Engineer: The target is a pentatricopeptide repeat-containing protein from Phaseolus angularis: MSNKQKIHLHCHSRPPSPDHDNVHNSVSQFRSMFHMRPLPSIYQFGQILGSLTRMKHYSTTTSLFKQMELKGIQSNLVILNIVIYCFWSLS

The starting nanobody, numbered sequentially along its chain, is: EVQLVESGGGLVQPGGSLRLSCAASGGTDRYNVMGWFRQAPGKEREFVAAIILSGGSTAYADSVKGRFTISADNSKNTAYLQMNSLKPEDTAVYYCAKMRGFTFADWGQGTLVTVSS

A model of the two together, with the target as the first chain:
């Protein structure tokens, strides 16, 4: 029976090297993507969320994820894993 | 030990609908996360959808977006998968899974969904 197969979800966190301007630029880029038509791929959203998470900007990441949800942009498993990691890191 | 019981599988014609349920017993993980995976004959098990029961946040595989909806009843520790506009390609054994830590580690026995005319 293969029902006990584990599927590992992981978000790698690394020491941040960018300054405040890099975080600001990432947030601005993410938000500008909401207005693009066609919408960027879900993987492009995930890349920015992953980058913010590696820089340890957990509450920023969860805030942007919630904005993505409010706009009806459906997530994928990679993004959900990033968000779960951020929630654990904030608690 | 966590136990997961799936139900709702069956035979349905293309374009039809089914609703799967998964009741979980046990488990005390801080962020209660449940998901659905499926395995067609001769293929690898693949992700379908997941939900964080406490917050309601969801994720979907690209192949099911717009057709499937995952939902939950947190008070019953139960996740649901509403499957609409079913296609023969959706034929698979559907497995419920529950996250432990950051890994889907607990699995149900599976429920067969067959989409055929």
């Amino acid at each position: 029976m293969s029902n006990k197969q584990k599927i590992h979800l992981h978000c790698h966190s690394r020491p941040p090297s960018p300054d405040h301007d890099n975080v600001h630029n990432s947030v601005s880029q993410f938000r500008s993507m909401f207005h693009m038509r066609p919408l960027p791929s879900i993987y492009q959203f995930g890349q920015i969320l992953g980058s913010l998470t590696r820089m340890k900007h957990y509450s920023t990441t969860t805030s942007l994820f919630k904005q993505m949800e409010l706009k009806g942009i459906q997530s994928n498993l990679v993004i959900l894993n990033i968000v779960i990691y951020c929630f654990w890191s904030l608690s | 030990e966590v136990q997961l019981v799936e139900s709702g599988g069956g035979l349905v014609q293309p374009g039809g609908s089914l609703r799967l349920s998964c009741a979980a017993s046990g488990g005390t993980d801080r962020y209660n996360v449940m998901g659905w995976f499926r395995q067609a004959p001769g293929k690898e098990r693949e992700f379908v959808a997941a939900i964080i029961l406490s917050g309601g946040s969801t994720a979907y595989a690209d192949s099911v977006k717009g057709r499937f909806t995952i939902s939950a009843d947190n008070s019953k520790n139960t996740a649901y998968l509403q499957m609409n506009s079913l296609k023969p390609e959706d034929t698979a054994v559907y497995y419920c899974a529950k996250m432990r830590g950051f890994t889907f580690a607990d699995w149900g026995q599976g429920t067969l969904v067959t989409v055929s005319s």

Analyst: The structures and binding outcomes are all predictions, with no measurements behind them.

Engineer: What does Arg30→Lys do in the binder's CDR1?

Analyst: Computed binding stays about level, so the starting design remains the baseline. Lysine rests against target Trp88 as arginine does, but gives up the hydrogen bond to target Ser91, apparently at little cost.

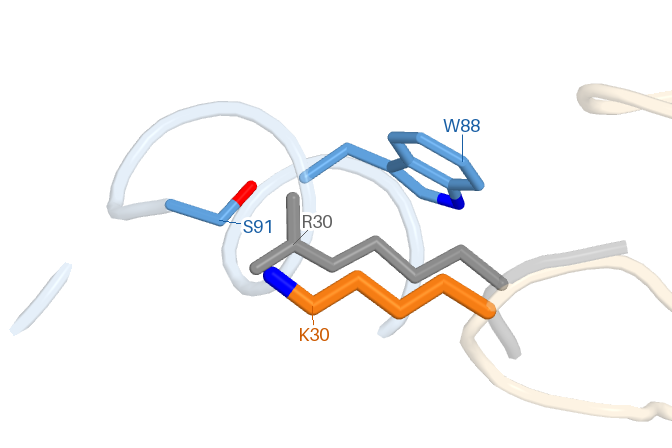
Arg30→Lys beside target Trp88 and Ser91, with the old side chain gray, the new one orange and target residues blue. These views use one predicted model apiece and draw its polar contacts as dashes; the discussion ignores those that don't recur across predictions.

Engineer: And Asp29→Trp/Tyr31→Phe, in the same loop?

Analyst: That design ranks far worse. In the baseline, Asp29 only grazes target Trp88, while Tyr31 lies against target Phe87 and Trp88. The variant cannot be placed reliably, so contacts cannot tell us which change is responsible.

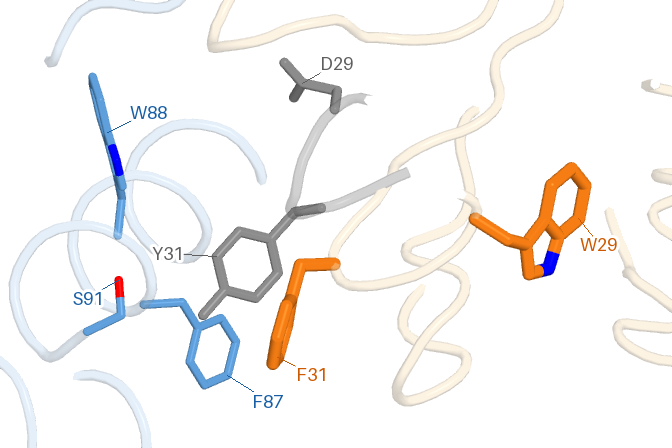
Asp29→Trp/Tyr31→Phe near target Phe87, Trp88 and Ser91.

Engineer: What about Tyr31→Phe alone?

Analyst: It is predicted to strengthen binding and becomes the baseline. Removing the hydroxyl ends a hydrogen bond to the backbone of target Phe87, but the ring still meets Phe87 and Trp88. This aromatic patch seems to prefer a nonpolar partner. The result also implicates binder Trp29 in the previous drop.

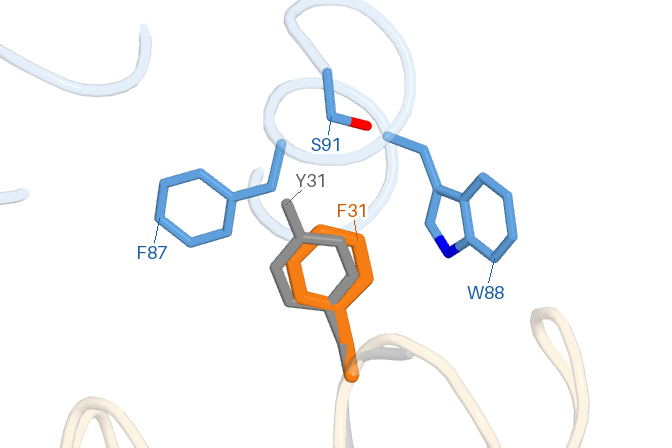
Tyr31→Phe near target Phe87, Trp88 and Ser91.

Engineer: How does Arg30→Lys fare with Phe31 in place?

Analyst: It ranks about the same and is not kept. Lysine retains both the contact with target Trp88 and the hydrogen bond to target Ser91, so one long, positive side chain appears to stand in for another.

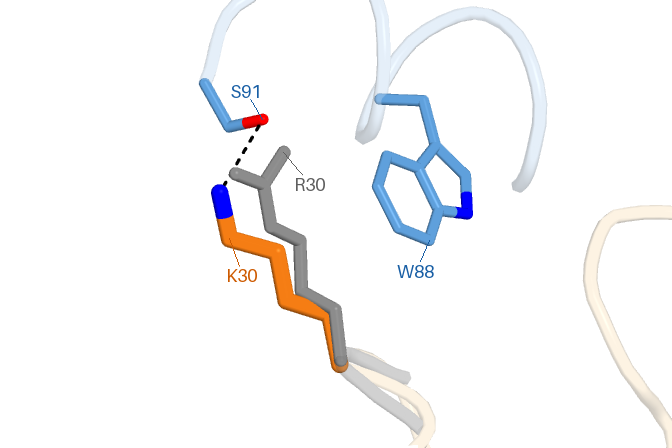
Arg30→Lys with target Trp88 and Ser91.

Engineer: What happens with Val33→Pro in CDR1?

Analyst: Computed binding goes down sharply. Valine makes a hydrophobic contact with target Ile84, whereas the proline design has no dependable pose. Proline restricts the backbone and removes its amide hydrogen, which may distort the loop.

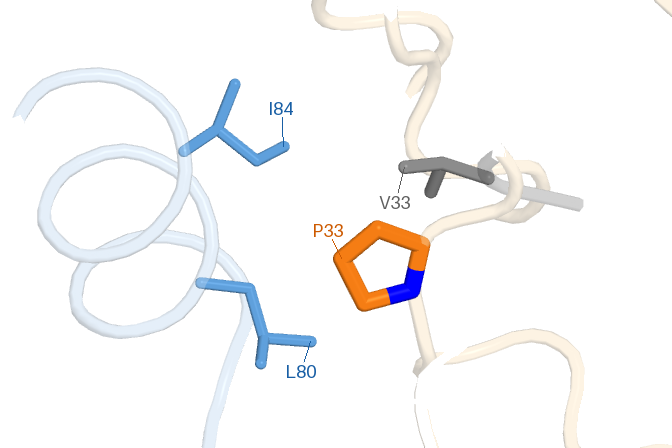
Val33→Pro near target Leu80 and Ile84.

Engineer: And Ala59→Asn/Phe102→Arg, in CDR2 and CDR3?

Analyst: The pair underperforms badly in silico, with no trustworthy pose. Baseline Ala59 nestles against target Ser75, Asn76 and Leu80, and Phe102 against target Ile84, Tyr85 and Trp88. Asparagine may crowd the first site, or arginine's charge may suit the hydrophobic second one poorly.

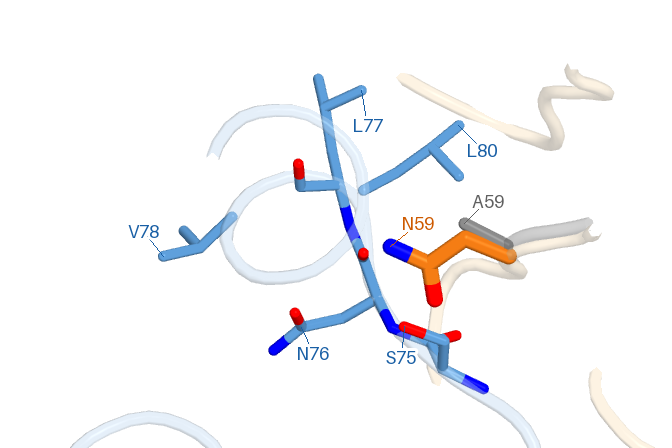
Ala59→Asn laid onto the earlier design's pose, near target Ser75, Asn76 and Leu80.

Engineer: What does Phe31→Ile/Met99→Arg do in CDR1 and CDR3?

Analyst: It ranks better, and both changes enter the baseline. Ile31 keeps target Phe87 and Trp88 and adds Ile84, suggesting that a branched hydrophobe fits this helical surface. Arg99 touches target Ile84 as methionine does, while binder Phe102 loses that contact. Neither change can be credited alone.

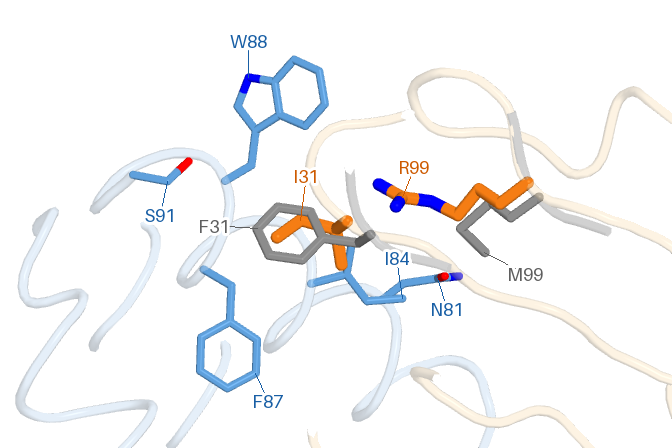
Phe31→Ile/Met99→Arg with target Asn81, Ile84, Phe87 and Trp88.

Engineer: How about Ser57→Ile/Thr58→Val in CDR2?

Analyst: This is predicted to weaken binding. Ile57 keeps target Phe65 and reaches Phe87, but cannot form serine's hydrogen bond to target Glu69. Binder position 58 is peripheral either way. The lost bond is a plausible cause, though the changes are not separated.

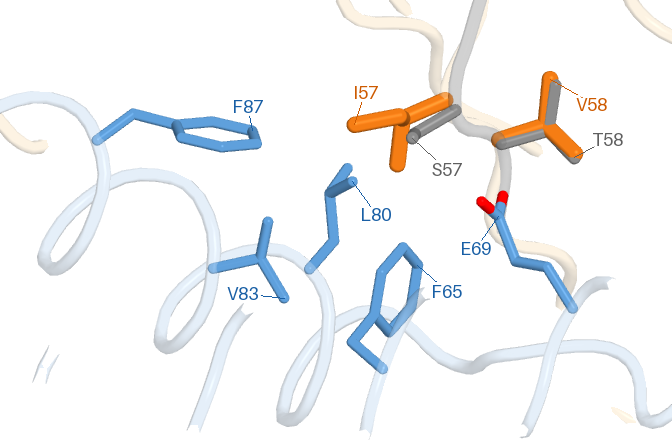
Ser57→Ile/Thr58→Val near target Phe65, Glu69 and Phe87.

Engineer: And Val33→Thr?

Analyst: It ranks far worse. Threonine still touches target Ile84, but the pose shifts and binder Ile31 loses target Trp88. Since threonine is shaped much like valine, its hydroxyl is probably unwelcome here. Together with proline, it suggests a position sensitive to both polarity and geometry.

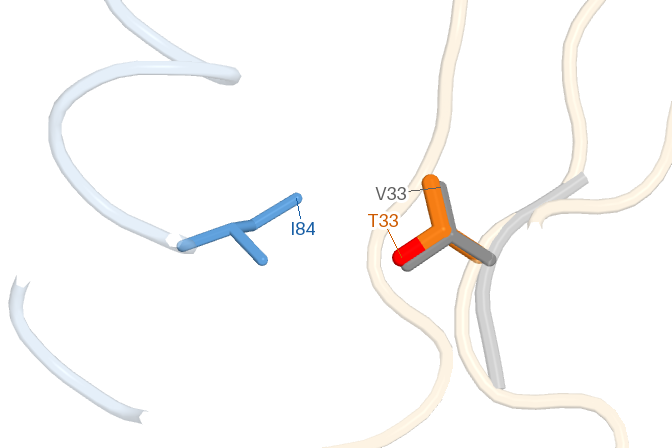
Val33→Thr beside target Ile84, with the old binder laid onto the new pose.

Engineer: What comes of Arg30→Leu/Ala59→Ser?

Analyst: Computed binding goes down steeply. Leu30 loses the hydrogen bond to target Ser91 and only brushes Trp88, while binder Ile31 loses target Ile84 and Trp88. Ser59 keeps alanine's contacts, and the backbone of binder Thr58 gains hydrogen bonds to target Glu69 and Ser75. Those gains seem unable to offset a loosened CDR1, though either change could contribute.

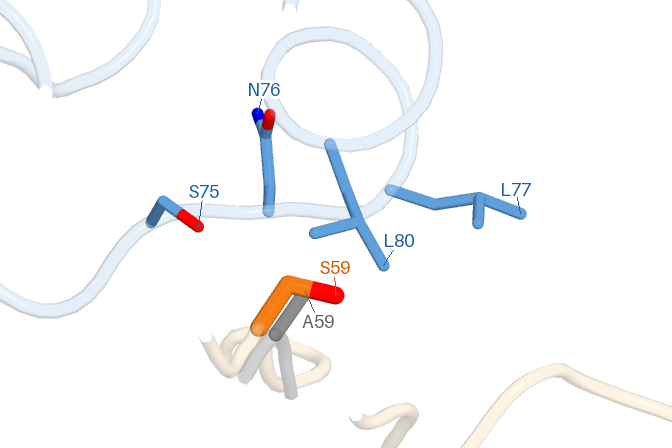
Ala59→Ser near target Ser75, Asn76, Leu77 and Leu80.

Engineer: What does Ile52→Val do in CDR2?

Analyst: It underperforms the baseline in silico. Isoleucine spans target Leu80, Ile84 and Phe87, but valine, one carbon smaller, reaches only Ile84. Binder Ser57 also loses its hydrogen bond to target Glu69. The extra reach probably helps seat the loop.

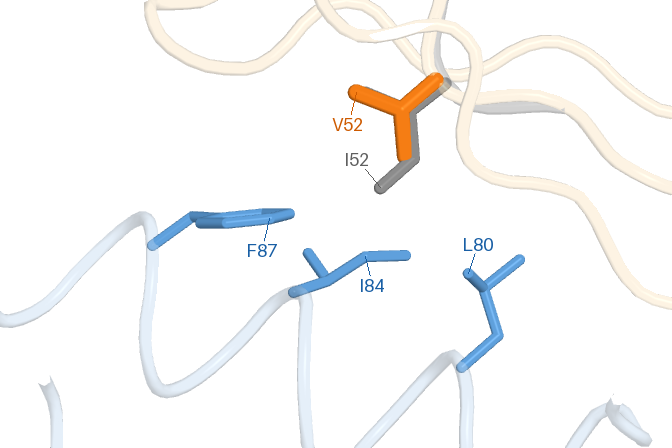
Ile52→Val with target Leu80, Ile84 and Phe87.

Engineer: And Thr58→Ala?

Analyst: The ranking is essentially unchanged, and the baseline keeps threonine. Both residues merely skim target Glu69, Ser75 and Leu80, so this side chain appears to contribute little.

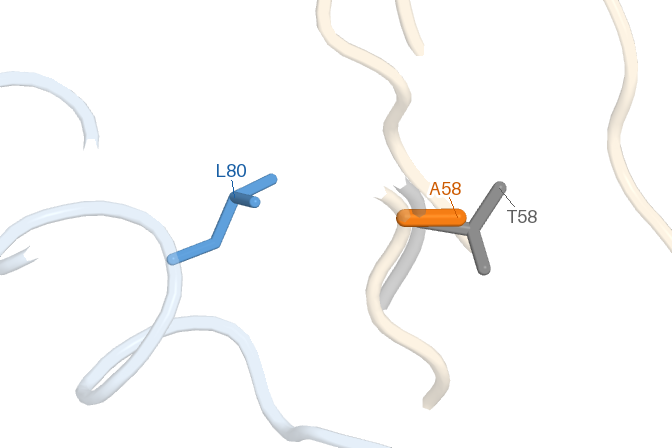
Thr58→Ala near target Leu80.

Engineer: How does Arg30→Glu fare?

Analyst: It is predicted to weaken binding greatly. Glutamate loses the hydrogen bond to target Ser91 and hardly reaches Trp88. Alongside the lysine and leucine designs, this suggests a preference for a long, positive side chain, which can interact favorably with tryptophan's electron-rich ring.

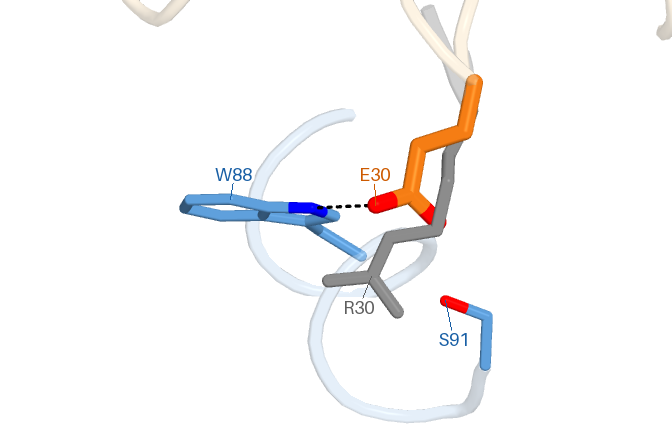
Arg30→Glu with target Trp88 and Ser91.

Engineer: What about Ser57→His?

Analyst: Computed binding goes up, making this the baseline. Histidine preserves the contact with target Phe65 and the hydrogen bond to Glu69, and adds packing against target Lys66, Glu69 and Phe87. Its ring seems to supply bulk while keeping the polar bond that isoleucine cannot make.

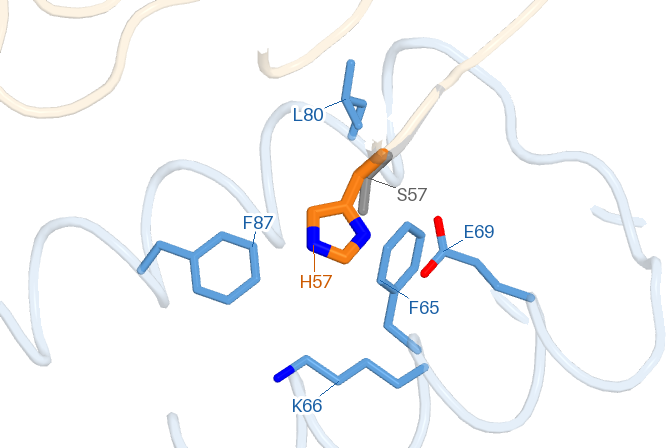
Ser57→His among target Phe65, Lys66, Glu69 and Phe87.

Engineer: And Ala59→His?

Analyst: That ranks far worse, and its placement is uncertain. Alanine's methyl group sits against target Ser75, Asn76 and Leu80, where a ring probably has no room. The asparagine and serine designs are consistent with that reading, although each carries a second change.

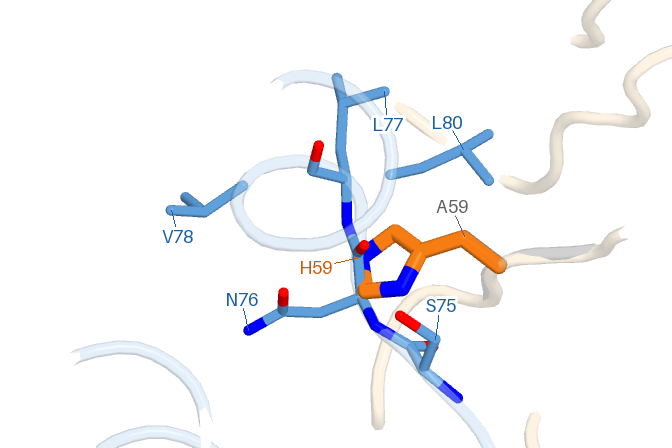
Ala59→His laid onto the earlier design's pose, near target Ser75, Asn76 and Leu80.

Engineer: What does Arg30→Lys do on this baseline?

Analyst: Computed binding holds roughly steady, and arginine stays. Lysine still lies against target Trp88 but lacks arginine's hydrogen bonds to that residue's backbone and to target Ser91. Length and charge appear to matter more than those bonds.

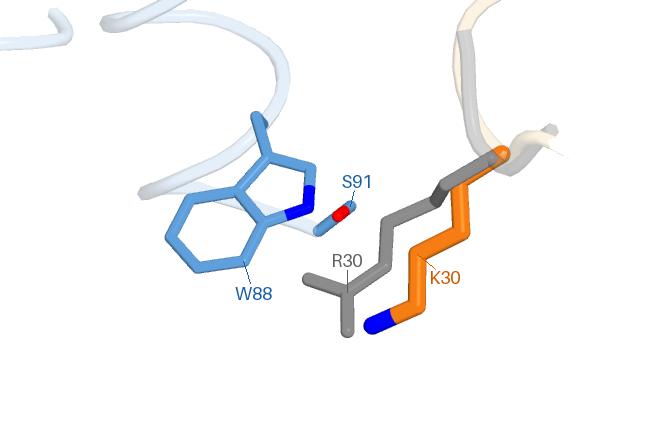
Arg30→Lys beside target Trp88 and Ser91.

Engineer: How about Phe102→Ile in CDR3?

Analyst: It ranks worse. Phenylalanine leans on target Tyr85 and Trp88, while isoleucine finds no lasting contact. Hydrophobicity alone seems insufficient without the reach and flat face of the ring.

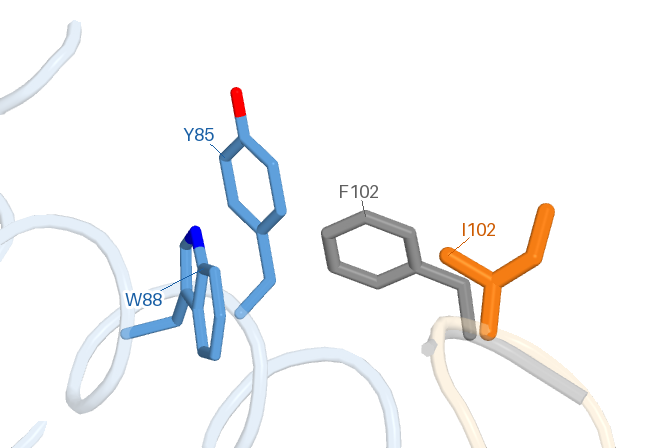
Phe102→Ile near target Tyr85 and Trp88.

Engineer: And His57→Thr/Arg99→Met?

Analyst: The design underperforms in silico by a wide margin. Thr57 keeps only target Phe65, losing Lys66, Phe87 and the hydrogen-bonded Glu69. Met99 still touches target Ile84, which binder Phe102 regains and binder Ile31 loses. The missing histidine contacts may explain the drop, but methionine's share is unknown.

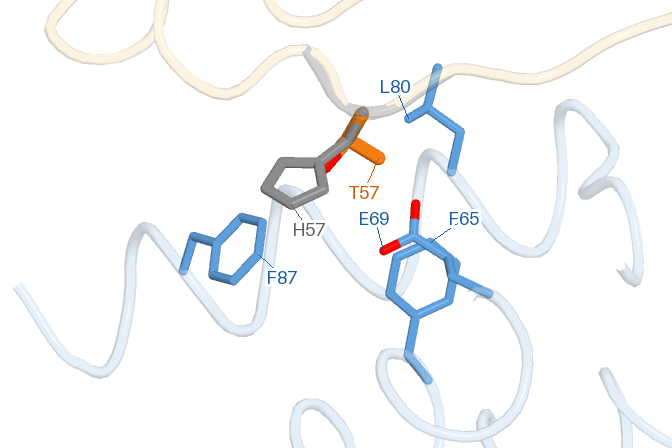
His57→Thr near target Phe65, Glu69 and Phe87, with the old binder laid onto the new pose.

Engineer: Which design is best overall?

Analyst: The one carrying Tyr31→Ile/Ser57→His/Met99→Arg, which ranks far better than the start and has a confidently predicted interface: EVQLVESGGGLVQPGGSLRLSCAASGGTDRINVMGWFRQAPGKEREFVAAIILSGGHTAYADSVKGRFTISADNSKNTAYLQMNSLKPEDTAVYYCAKRRGFTFADWGQGTLVTVSS

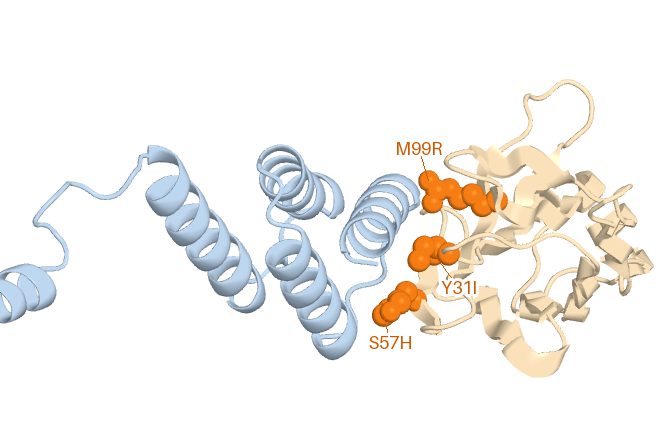
The final complex, with the target pale blue, the binder pale orange and the side chains of Tyr31→Ile/Ser57→His/Met99→Arg as orange spheres.

Engineer: What does this target want from a binder?

Analyst: The predictions favor nonpolar cover for the target's helical patch of Leu80, Ile84, Tyr85, Phe87 and Trp88. The binder supplies it through branched Ile31, Val33 and Ile52 and aromatic Phe102. Its Arg99 also meets target Ile84, though its separate value is unknown.

Around that patch, they favor a long, positive side chain at binder position 30, a histidine at 57 that both packs and hydrogen-bonds to target Glu69, and a small alanine at 59. The unvaried framework takes part too: Phe47 meets target Leu77, while Tyr60 and Lys65 hydrogen-bond to the target backbone at Ser75 and Gln74, respectively.

In the binder, the predictions argue against tryptophan at 29, negative charge at 30, proline or threonine at 33, a shorter side chain at 52, bulk at 59 and loss of the ring at 102.